The surface that this antibody Fv covered on the bacterial Immunity protein 70 was a patchwork. A helical stretch offered a tyrosine and several amide side chains, loops supplied a tryptophan, an isoleucine and an aspartate, and an acidic strand near the end of the chain lay beside the first methionine.

The target sequence: MAVGFKVGFLWYQIGSGDFLHCFFSTVAVNLENNSWGSRFPLIMNQLYQGSLESENVSKALIELNTIKEELRKISPNKVIWDIDDIKKLPPWGDNISKDITDLSNYFVTSDGEDFLTLFKHALEKSQELGLPIEIESL

The starting design: VH: QVQLVQSGAEVKKPGASVKVSCKAFGYNFTVYWMHWVRQAPGQGLEWVGWIIPSNGETNYAQKFQGRVTMTRDTSISTAYMELSRLRSDDTAVYYCARPRPYPGSFDIWGQGTMVTVSS VL: DIQMTQSPSSVSASVGDRVTIACRASESVSKRLNWYQQRPGKAPQLLIYAASNLESGVPSRFSGSGSGTDFTLTINSLQPEDFATYYCQQSRSQRRTFGGGTKLEIK

Predicted structure:
């Protein structure tokens, strides 16, 4: 099932639901000590489990920036494919591009975009338009 | 195998309290919220509330506000729902259910706990 | 809270029939509408999530459609094991709400 961010009529393609879950699993394990949403409740709870209202976007951008800065310090081999099975590897295993230096640039969308950059752009558009940002499937 | 196992059936008098447990197996208990849903005999499903296991935050349906308390013990992966000042119309099967983060559907349900309130 | 109105409350049909169940939300829930099947004496089971996606193991005779406020569940070629009650549920709000249910009786 393919998912993306939706802001009004705008669509930001992410990839599979499993890929998206990988990102959130990686944040929870590495940055939240397995305590889902304890540090980044707007990103991890509001957005991932529903929608994020535009008035909360400035705080969510702060959360995302903190996530990016801390992931920059973490080796790609700390990626968590699925928090419910932490020993399970991504479908590509450890076969990753040499251009990937840390978890801040590990996540690439199905369209080849940097996921964290796409995420930031979707949040900024939600704030600009005064519309909620949602995760939806096609 | 992922599953939710609930405590056994309860018979209570009006005015008493009941505490139902829901133990999670096969997944990381703190990742997913836990919802509680009840069903009176021959009736539909009624949402009671949710708890966030990682921090204990709760939200209750307006009908139950002031009578329900949801808690958890993360060391044993168990959620609890306590309903006080029981009335005969609280007779129902009580379910715990785990939401899938997207779209928030309940993909895993406990087997249910029958709570009977009678004189 | 978002109110969910489900119709009909019951339907009686024969094996092989096509059955359609409707669900309406009091405000838009986008595609965050889920369907559950509950057989007598059992816990509900997820049937369809996000309006139109079949849960793993659900037969292809089940389908869901809709977005916004109006949704349908369709069973093509009804089977004896489909005797059950069906519930819609919105998951757009953290405060979930269910439709009143549709009891499907096999003639």
């Amino acid at each position: 099932m393919a998912v993306g961010f939706k802001v009004g009529f705008l669509w930001y393609q992410i990839g599979s639901g499993d890929f998206l879950h990988c990102f959130f699993s990686t944040v929870a394990v590495n940055l939240e000590n397995n305590s889902w949403g304890s540090r980044f409740p707007l990103i991890m709870n509001q957005l991932y489990q529903g929608s994020l209202e535009s008035e909360n976007v400035s705080k969510a951008l702060i959360e995302l920036n903190t996530i990016k800065e801390e992931l920059r310090k973490i080796s790609p081999n700390k990626v968590i494919w699925d928090i419910d099975d932490i020993k399970k590897l991504p479908p590509w295993g450890d076969n990753i591009s040499k251009d990937i230096t840390d978890l801040s640039n590990y996540f690439v969308t199905s369209d080849g975009e940097d996921f964290l950059t796409l995420f930031k752009h979707a949040l900024e558009k939600s704030q600009e338009l005064g519309l909620p940002i949602e995760i939806e499937s096609l | 195998q992922v599953q939710l196992v609930q405590s056994g059936a309860e018979v209570k008098k009006p005015g008493a309290s009941v505490k139902v447990s829901c133990k999670a197996f096969g997944y990381n208990f703190t990742v997913y919220w836990m919802h509680w849903v009840r069903q009176a005999p021959g009736q539909g499903l009624e949402w009671v509330g949710w708890i966030i296991p990682s921090n204990g935050e709760t939200n209750y349906a307006q009908k139950f506000q002031g009578r329900v308390t949801m808690t958890r013990d993360t060391s044993i992966s168990t959620a609890y729902m306590e309903l006080s000042r029981l009335r005969s119309d609280d007779t129902a099967v009580y379910y715990c259910a785990r939401p899938r983060p997207y779209p928030g559907s309940f993909d895993i349900w406990g087997q249910g706990t029958m709570v009977t309130v009678s004189s | 809270d978002i109110q969910m109105t489900q119709s009909p409350s019951s339907v009686s049909a024969s094996v092989g029939d096509r059955v359609t169940i409707a669900c309406r939300a009091s405000e838009s829930v986008s595609k965050r509408l889920n369907w559950y099947q509950q057989r007598p004496g059992k816990a509900p089971q997820l049937l369809i999530y996000a309006a139109s996606n079949l849960e793993s193991g659900v037969p292809s005779r089940f389908s869901g459609s809709g977005s916004g406020t109006d949704f349908t569940l369709t069973i093509n070629s009804l089977q004896p094991e489909d005797f059950a009650t069906y519930y819609c549920q919105q998951s757009r709000s953290q405060r979930r709400t269910f439709g009143g249910g549709t009891k499907l009786e096999i003639k």

Residues are numbered sequentially along each chain, not by an antibody convention. Every structure and binding effect here was computed rather than measured, and may be mistaken.

At the outset, heavy-chain CDR-H1 reached target Trp36, Ile83 and Asp84, while CDR-H3 spanned from target Tyr48 to the strand around Ile135. The light chain added mostly hydrogen bonds.

## Variant 1: heavy-chain 54 and 101

We begin with heavy-chain serine 54 to glycine and proline 101 to alanine, which greatly reduced predicted binding. Ser54 in CDR-H2 had hydrogen-bonded to the backbone of target Trp36, and Pro101 in CDR-H3 had rested on target Tyr48 and Gln49. The variant could not be placed reliably, so the loss of these supports is only a plausible explanation.

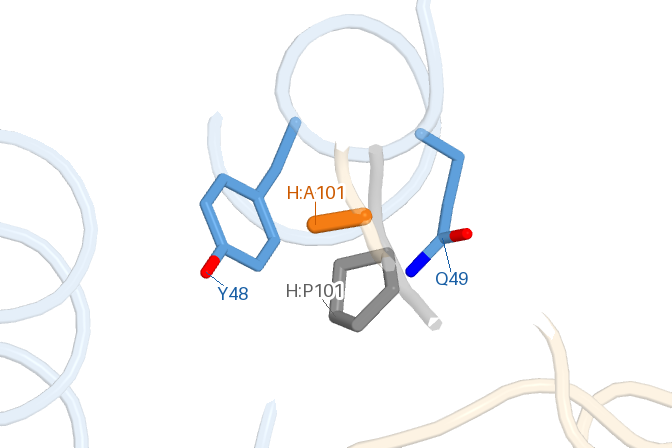
Heavy-chain proline 101 to alanine beside target Tyr48 and Gln49, with the old side chain gray, the new one orange and target residues blue. The close-ups each come from a single predicted structure, whose polar contacts are dashed; a bond that most other predictions lack is treated as absent in the text.

## Variant 2: heavy-chain 101

With heavy-chain proline 101 to histidine, the modelled interaction got stronger. The new ring kept target Tyr48, gave up Gln49 and reached His21 and Trp36. A flat imidazole probably suited those aromatic neighbours better than the compact proline. His101 entered the baseline.

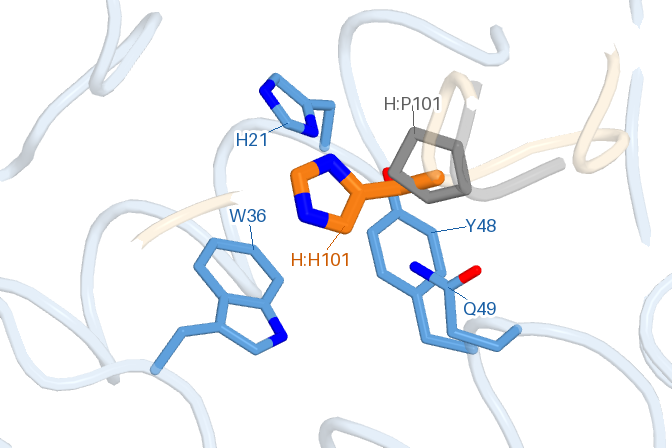
Heavy-chain proline 101 to histidine among target His21, Trp36, Tyr48 and Gln49.

## Variant 3: heavy-chain 102

Next door, heavy-chain tyrosine 102 to phenylalanine improved predicted binding and was also kept. Removing the hydroxyl ended hydrogen bonding to target Ser137, but the ring retained target Met1, Ile135 and Glu136 and added Val3 and Tyr48. Apparently, settling into this largely nonpolar spot was worth more than the polar contacts.

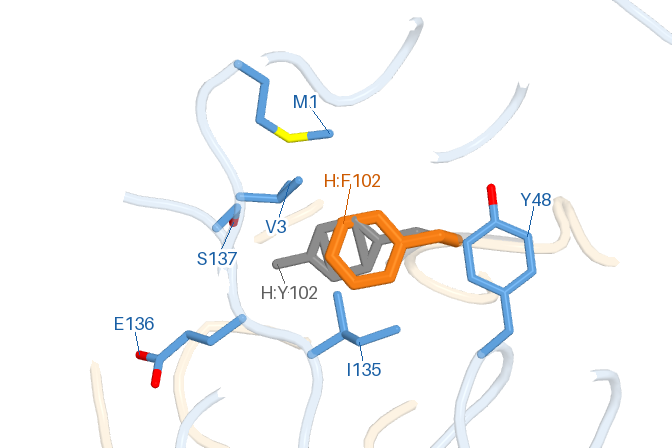
Heavy-chain tyrosine 102 to phenylalanine with target Met1, Val3, Tyr48, Ile135, Glu136 and Ser137.

## Variant 4: heavy-chain 31

In CDR-H1, heavy-chain valine 31 to threonine gave a poorer predicted binder. Both side chains lay against target Ile83, so the contacts explained little. Putting a hydroxyl in place of a methyl beside an isoleucine may have been costly in this setting. The baseline kept valine.

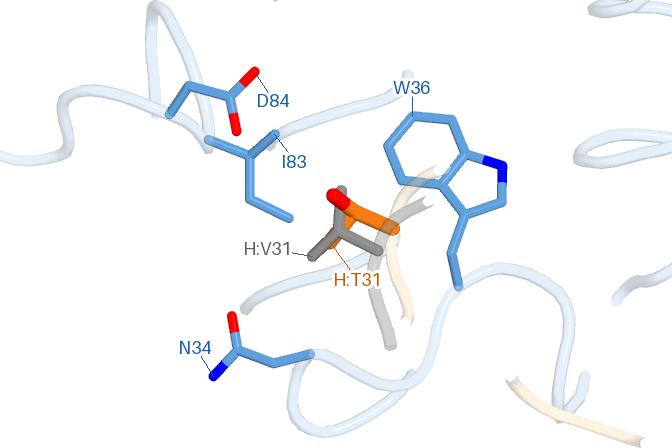
Heavy-chain valine 31 to threonine near target Asn34, Trp36, Ile83 and Asp84.

## Variant 5: heavy-chain 33 and 102

Combining heavy-chain tryptophan 33 to methionine with phenylalanine 102 to tyrosine made the design much less likely to bind, by the model. In CDR-H1, Met33 touched target Gln49, whereas the tryptophan had covered Asn45. Heavy-chain Tyr102 recovered its bonds to target Ser137 but lost Val3. Variant 3 suggested that the tyrosine bore some blame, though the methionine's share was not isolated.

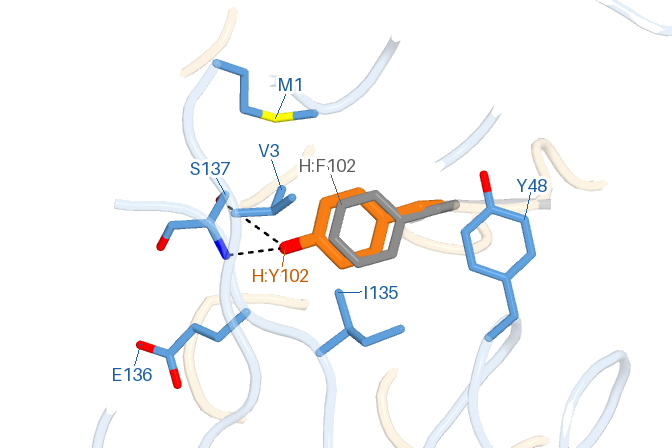
Heavy-chain phenylalanine 102 to tyrosine with target Met1, Val3, Tyr48, Ile135, Glu136 and Ser137.

## Variant 6: heavy-chain 101

Reverting heavy-chain histidine 101 to proline weakened the modelled interaction. Proline still met target Tyr48 and Gln49 but fell short of His21 and Trp36. Heavy-chain Val31 and Trp33 picked up contacts, evidently without making up for the missing imidazole.

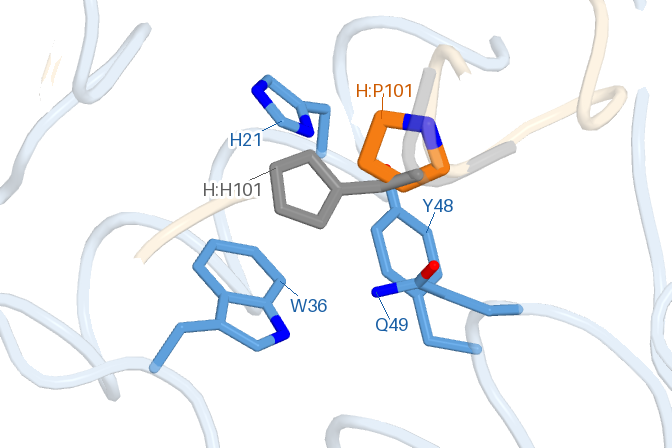
Heavy-chain histidine 101 to proline beside target His21, Trp36, Tyr48 and Gln49.

## Variant 7: light-chain 92

Over in CDR-L3, light-chain arginine 92 to glycine reduced predicted binding. Arginine had formed a salt bridge with target Glu134, and glycine made no lasting contact. The acidic strand seemed to reward a long, positively charged partner, although glycine may also have loosened the loop.

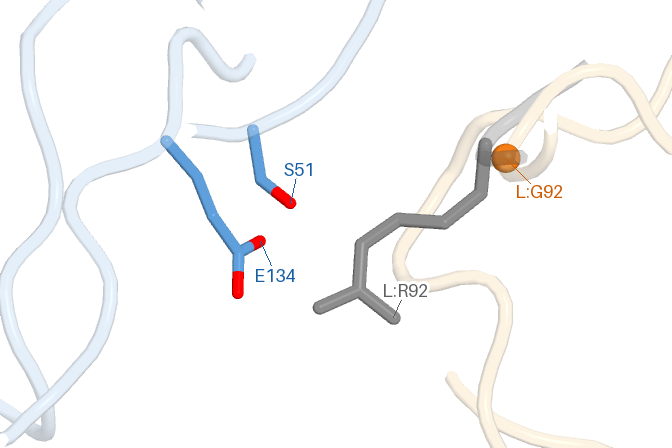
Light-chain arginine 92 to glycine near target Ser51 and Glu134.

## Variant 8: heavy-chain 101

After heavy-chain histidine 101 to serine, the design was expected to be a far weaker binder. No trustworthy arrangement of the complex emerged. Serine can hydrogen-bond, but it was presumably too small to replace a ring that touched target His21, Trp36, Tyr48 and Gln49.

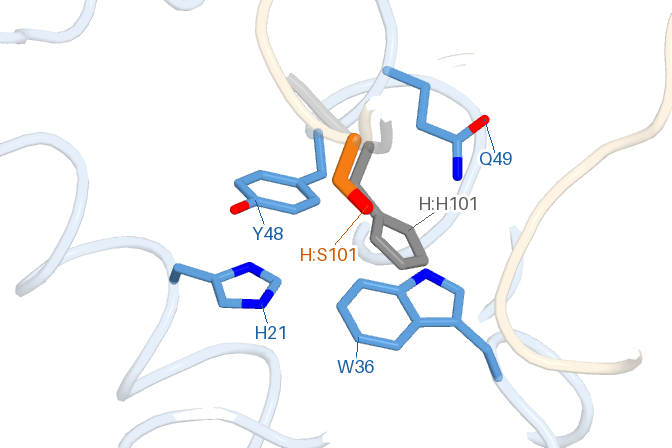
Heavy-chain histidine 101 to serine with target His21, Trp36, Tyr48 and Gln49.

## Variant 9: heavy-chain 31 and 101

Heavy-chain valine 31 to threonine and histidine 101 to proline, now together, sharply reduced predicted binding. Thr31 touched target Trp36 as well as Ile83, while Pro101 again lost target His21 and Trp36. Each substitution had been unfavorable alone on this baseline, and their costs appeared to accumulate.

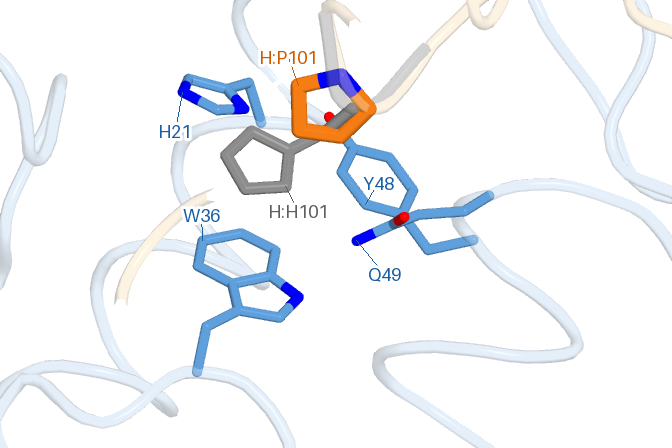
Heavy-chain histidine 101 to proline among target His21, Trp36, Tyr48 and Gln49.

## Variant 10: heavy-chain 33

Changing heavy-chain tryptophan 33 to asparagine left the design less likely to bind, by the model. The indole had lain against target Asn45, and the asparagine instead hydrogen-bonded to target Gln49. That bond, in competition with water, probably could not repay the loss of a broad packing surface.

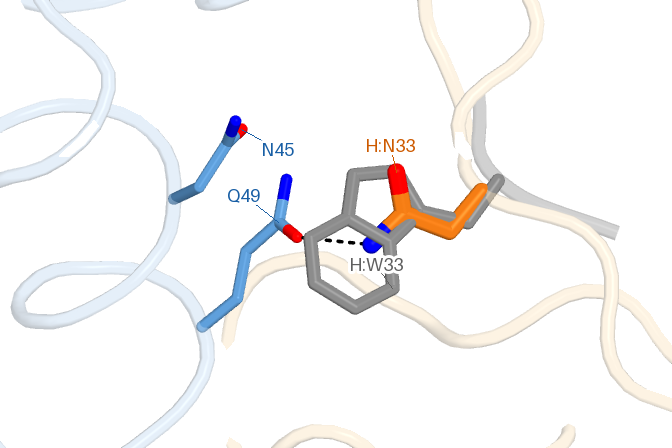
Heavy-chain tryptophan 33 to asparagine beside target Asn45 and Gln49.

## Variant 11: heavy-chain 101, light-chain 32

Heavy-chain histidine 101 to isoleucine with light-chain arginine 32 to tyrosine produced a much poorer predicted binder. Along with the imidazole went a CDR-L1 arginine that had hydrogen-bonded to the target backbone at Gly50 and Ile135. The model found no convincing placement, leaving the new contacts unknown and the two effects inseparable.

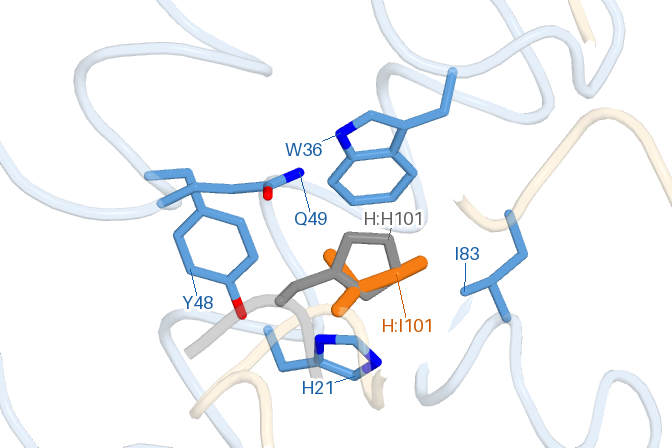
Heavy-chain histidine 101 to isoleucine near target His21, Trp36, Tyr48, Gln49 and Ile83.

## Variant 12: light-chain 31 and 32

With light-chain lysine 31 to tyrosine and arginine 32 to histidine, the modelled interaction got far weaker. Lysine had only grazed the end of the target chain, whereas tyrosine leaned on target Glu136. His32 kept the backbone bond to target Ile135 but lost Gly50. Removing two positive charges beside an acidic strand may have outweighed the added packing.

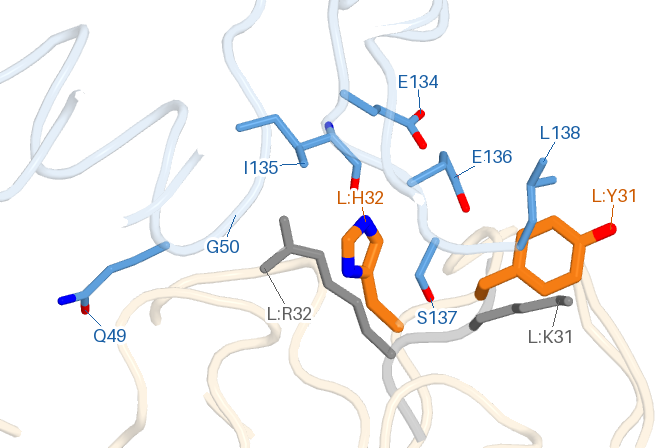
Light-chain lysine 31 to tyrosine and arginine 32 to histidine near target Gly50, Ile135 and Glu136.

## Variant 13: heavy-chain 99, light-chain 53

Heavy-chain proline 99 to glutamine and light-chain asparagine 53 to tyrosine gave a better predicted binder, and both joined the baseline. In CDR-H3, where proline had made no steady contact, Gln99 hydrogen-bonded to target Gln49. In CDR-L2, Tyr53 stayed against target Met1 and was long enough to hydrogen-bond to the backbone of Leu138.

Heavy-chain His101 also adjusted, trading its packing against target His21 and Gln49 for a hydrogen bond to Trp36. Either substitution, or both, could have supplied the gain.

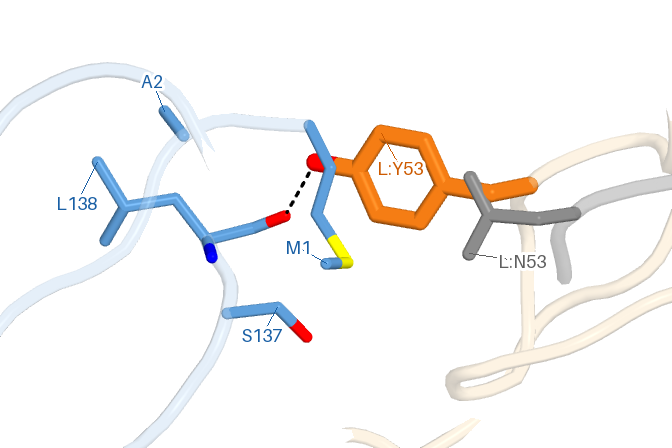
Light-chain asparagine 53 to tyrosine with target Met1, Ala2, Ser137 and Leu138.

## Variant 14: heavy-chain 31, light-chain 32

On this baseline, heavy-chain valine 31 to threonine plus light-chain arginine 32 to histidine improved predicted binding, and both were carried forward. Thr31 touched target Trp36 and Ile83, just as valine had. His32 gave up the arginine's backbone bonds to target Gly50 and Ile135 and its salt bridge with Glu136, instead resting against that glutamate and hydrogen-bonding to it. Light-chain Arg92 gained a bond to target Ser51.

Recall that both substitutions had appeared in losing variants. Here light-chain Lys31 remained and the substitutions of variant 13 were present, so context may have mattered, but the contacts did not clearly explain the reversal.

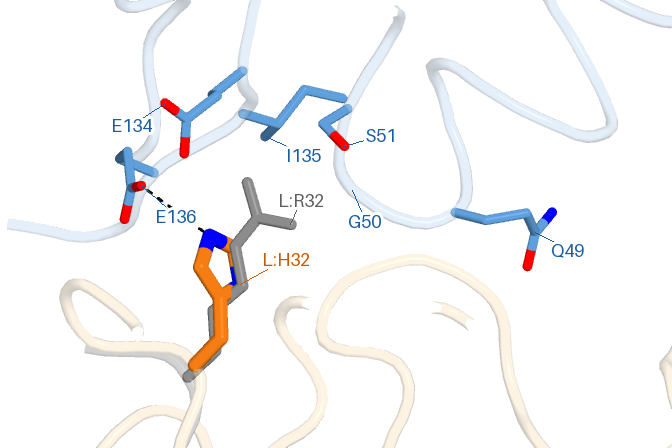
Light-chain arginine 32 to histidine near target Gly50, Ser51, Ile135 and Glu136.

## Variant 15: light-chain 32 and 50

Light-chain histidine 32 to tryptophan and alanine 50 to glutamine made binding far less likely, by the model. Trp32 spread over target Met1, Glu136 and Ser137 without the histidine's hydrogen bond, and Gln50 in CDR-L2 pressed on target Met1, which alanine had only brushed. The whole antibody shifted, perhaps from crowding. Heavy-chain Phe102 lost target Met1 and its backbone bond with Tyr48, and heavy-chain His101 lost a hydrogen bond to target Gln49.

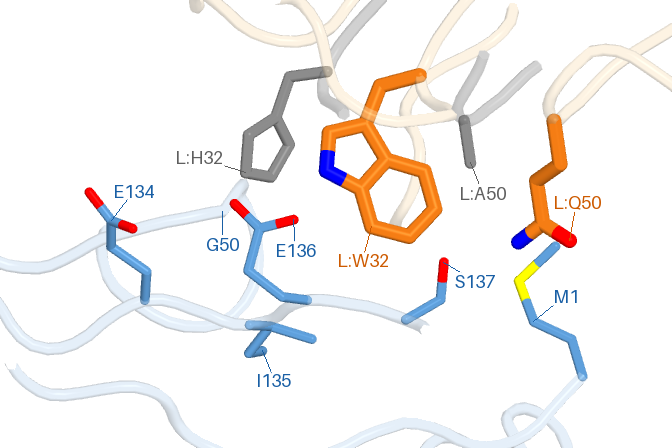
Light-chain histidine 32 to tryptophan and alanine 50 to glutamine beside target Met1, Glu136 and Ser137.

## Variant 16: heavy-chain 101, light-chain 30

The variant with heavy-chain histidine 101 to tryptophan and light-chain serine 30 to asparagine was expected to be a much weaker binder. Trp101 touched target Trp36, Asn45, Tyr48 and Gln49 but lacked the histidine's hydrogen bond to Gln49. In CDR-L1, Asn30 kept the serine's bond to target Glu136 and added bonding to Glu134. These richer contacts did not explain the result, though the indole may have been too bulky.

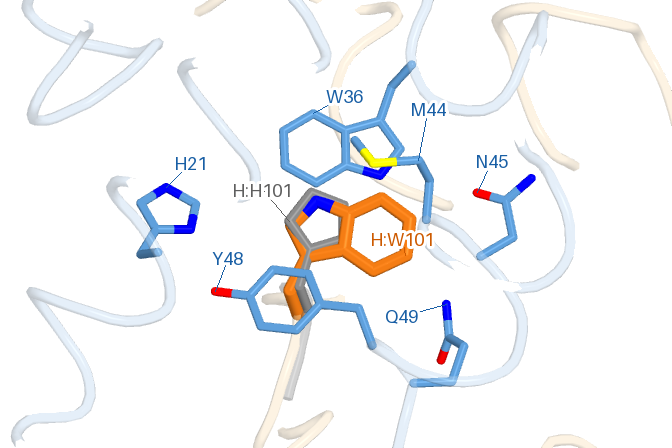
Heavy-chain histidine 101 to tryptophan among target Trp36, Asn45, Tyr48 and Gln49.

## The design and its target

The best design was variant 14, a far better predicted binder than the start. It carried heavy-chain Thr31, Gln99, His101 and Phe102 with light-chain His32 and Tyr53.

Its sequence: VH: QVQLVQSGAEVKKPGASVKVSCKAFGYNFTTYWMHWVRQAPGQGLEWVGWIIPSNGETNYAQKFQGRVTMTRDTSISTAYMELSRLRSDDTAVYYCARQRHFPGSFDIWGQGTMVTVSS VL: DIQMTQSPSSVSASVGDRVTIACRASESVSKHLNWYQQRPGKAPQLLIYAASYLESGVPSRFSGSGSGTDFTLTINSLQPEDFATYYCQQSRSQRRTFGGGTKLEIK

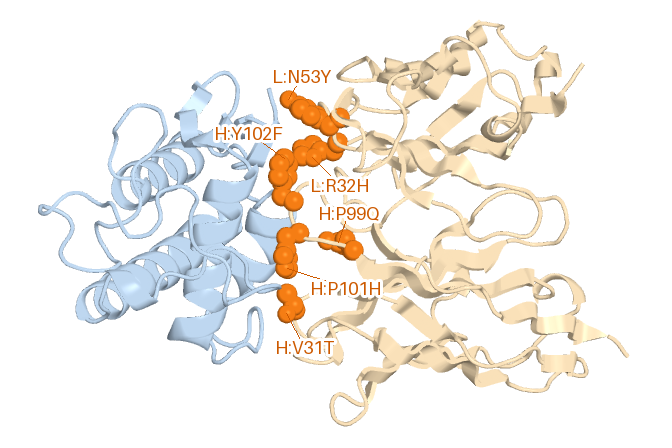
The final complex, with the target pale blue, the binder pale orange and side chains that differ from the start as orange spheres.

So what did this target want? At the centre, the predictions favored two rings in CDR-H3: a medium-sized, polar histidine at heavy-chain 101 against target Trp36 and Tyr48, and a phenylalanine at heavy-chain 102 among target Met1, Tyr48 and Ile135. On the flanks, they favored broad heavy-chain Trp33 over target Asn45 and positive light-chain Arg92 opposite target Glu134.

Other preferences emerged only in pairs. Heavy-chain Gln99 and light-chain Tyr53 offered hydrogen bonds with enough reach for target Gln49 and Leu138. Heavy-chain Thr31 and light-chain His32 were favored together once those were in place.

The predictions argued against shrinking heavy-chain 33 or 101, restoring the hydroxyl at heavy-chain 102, stripping both positive charges from light-chain 31 and 32, and adding bulk at light-chain 32 and 50 together. On this surface, they favored side chains that fitted over those that merely touched more.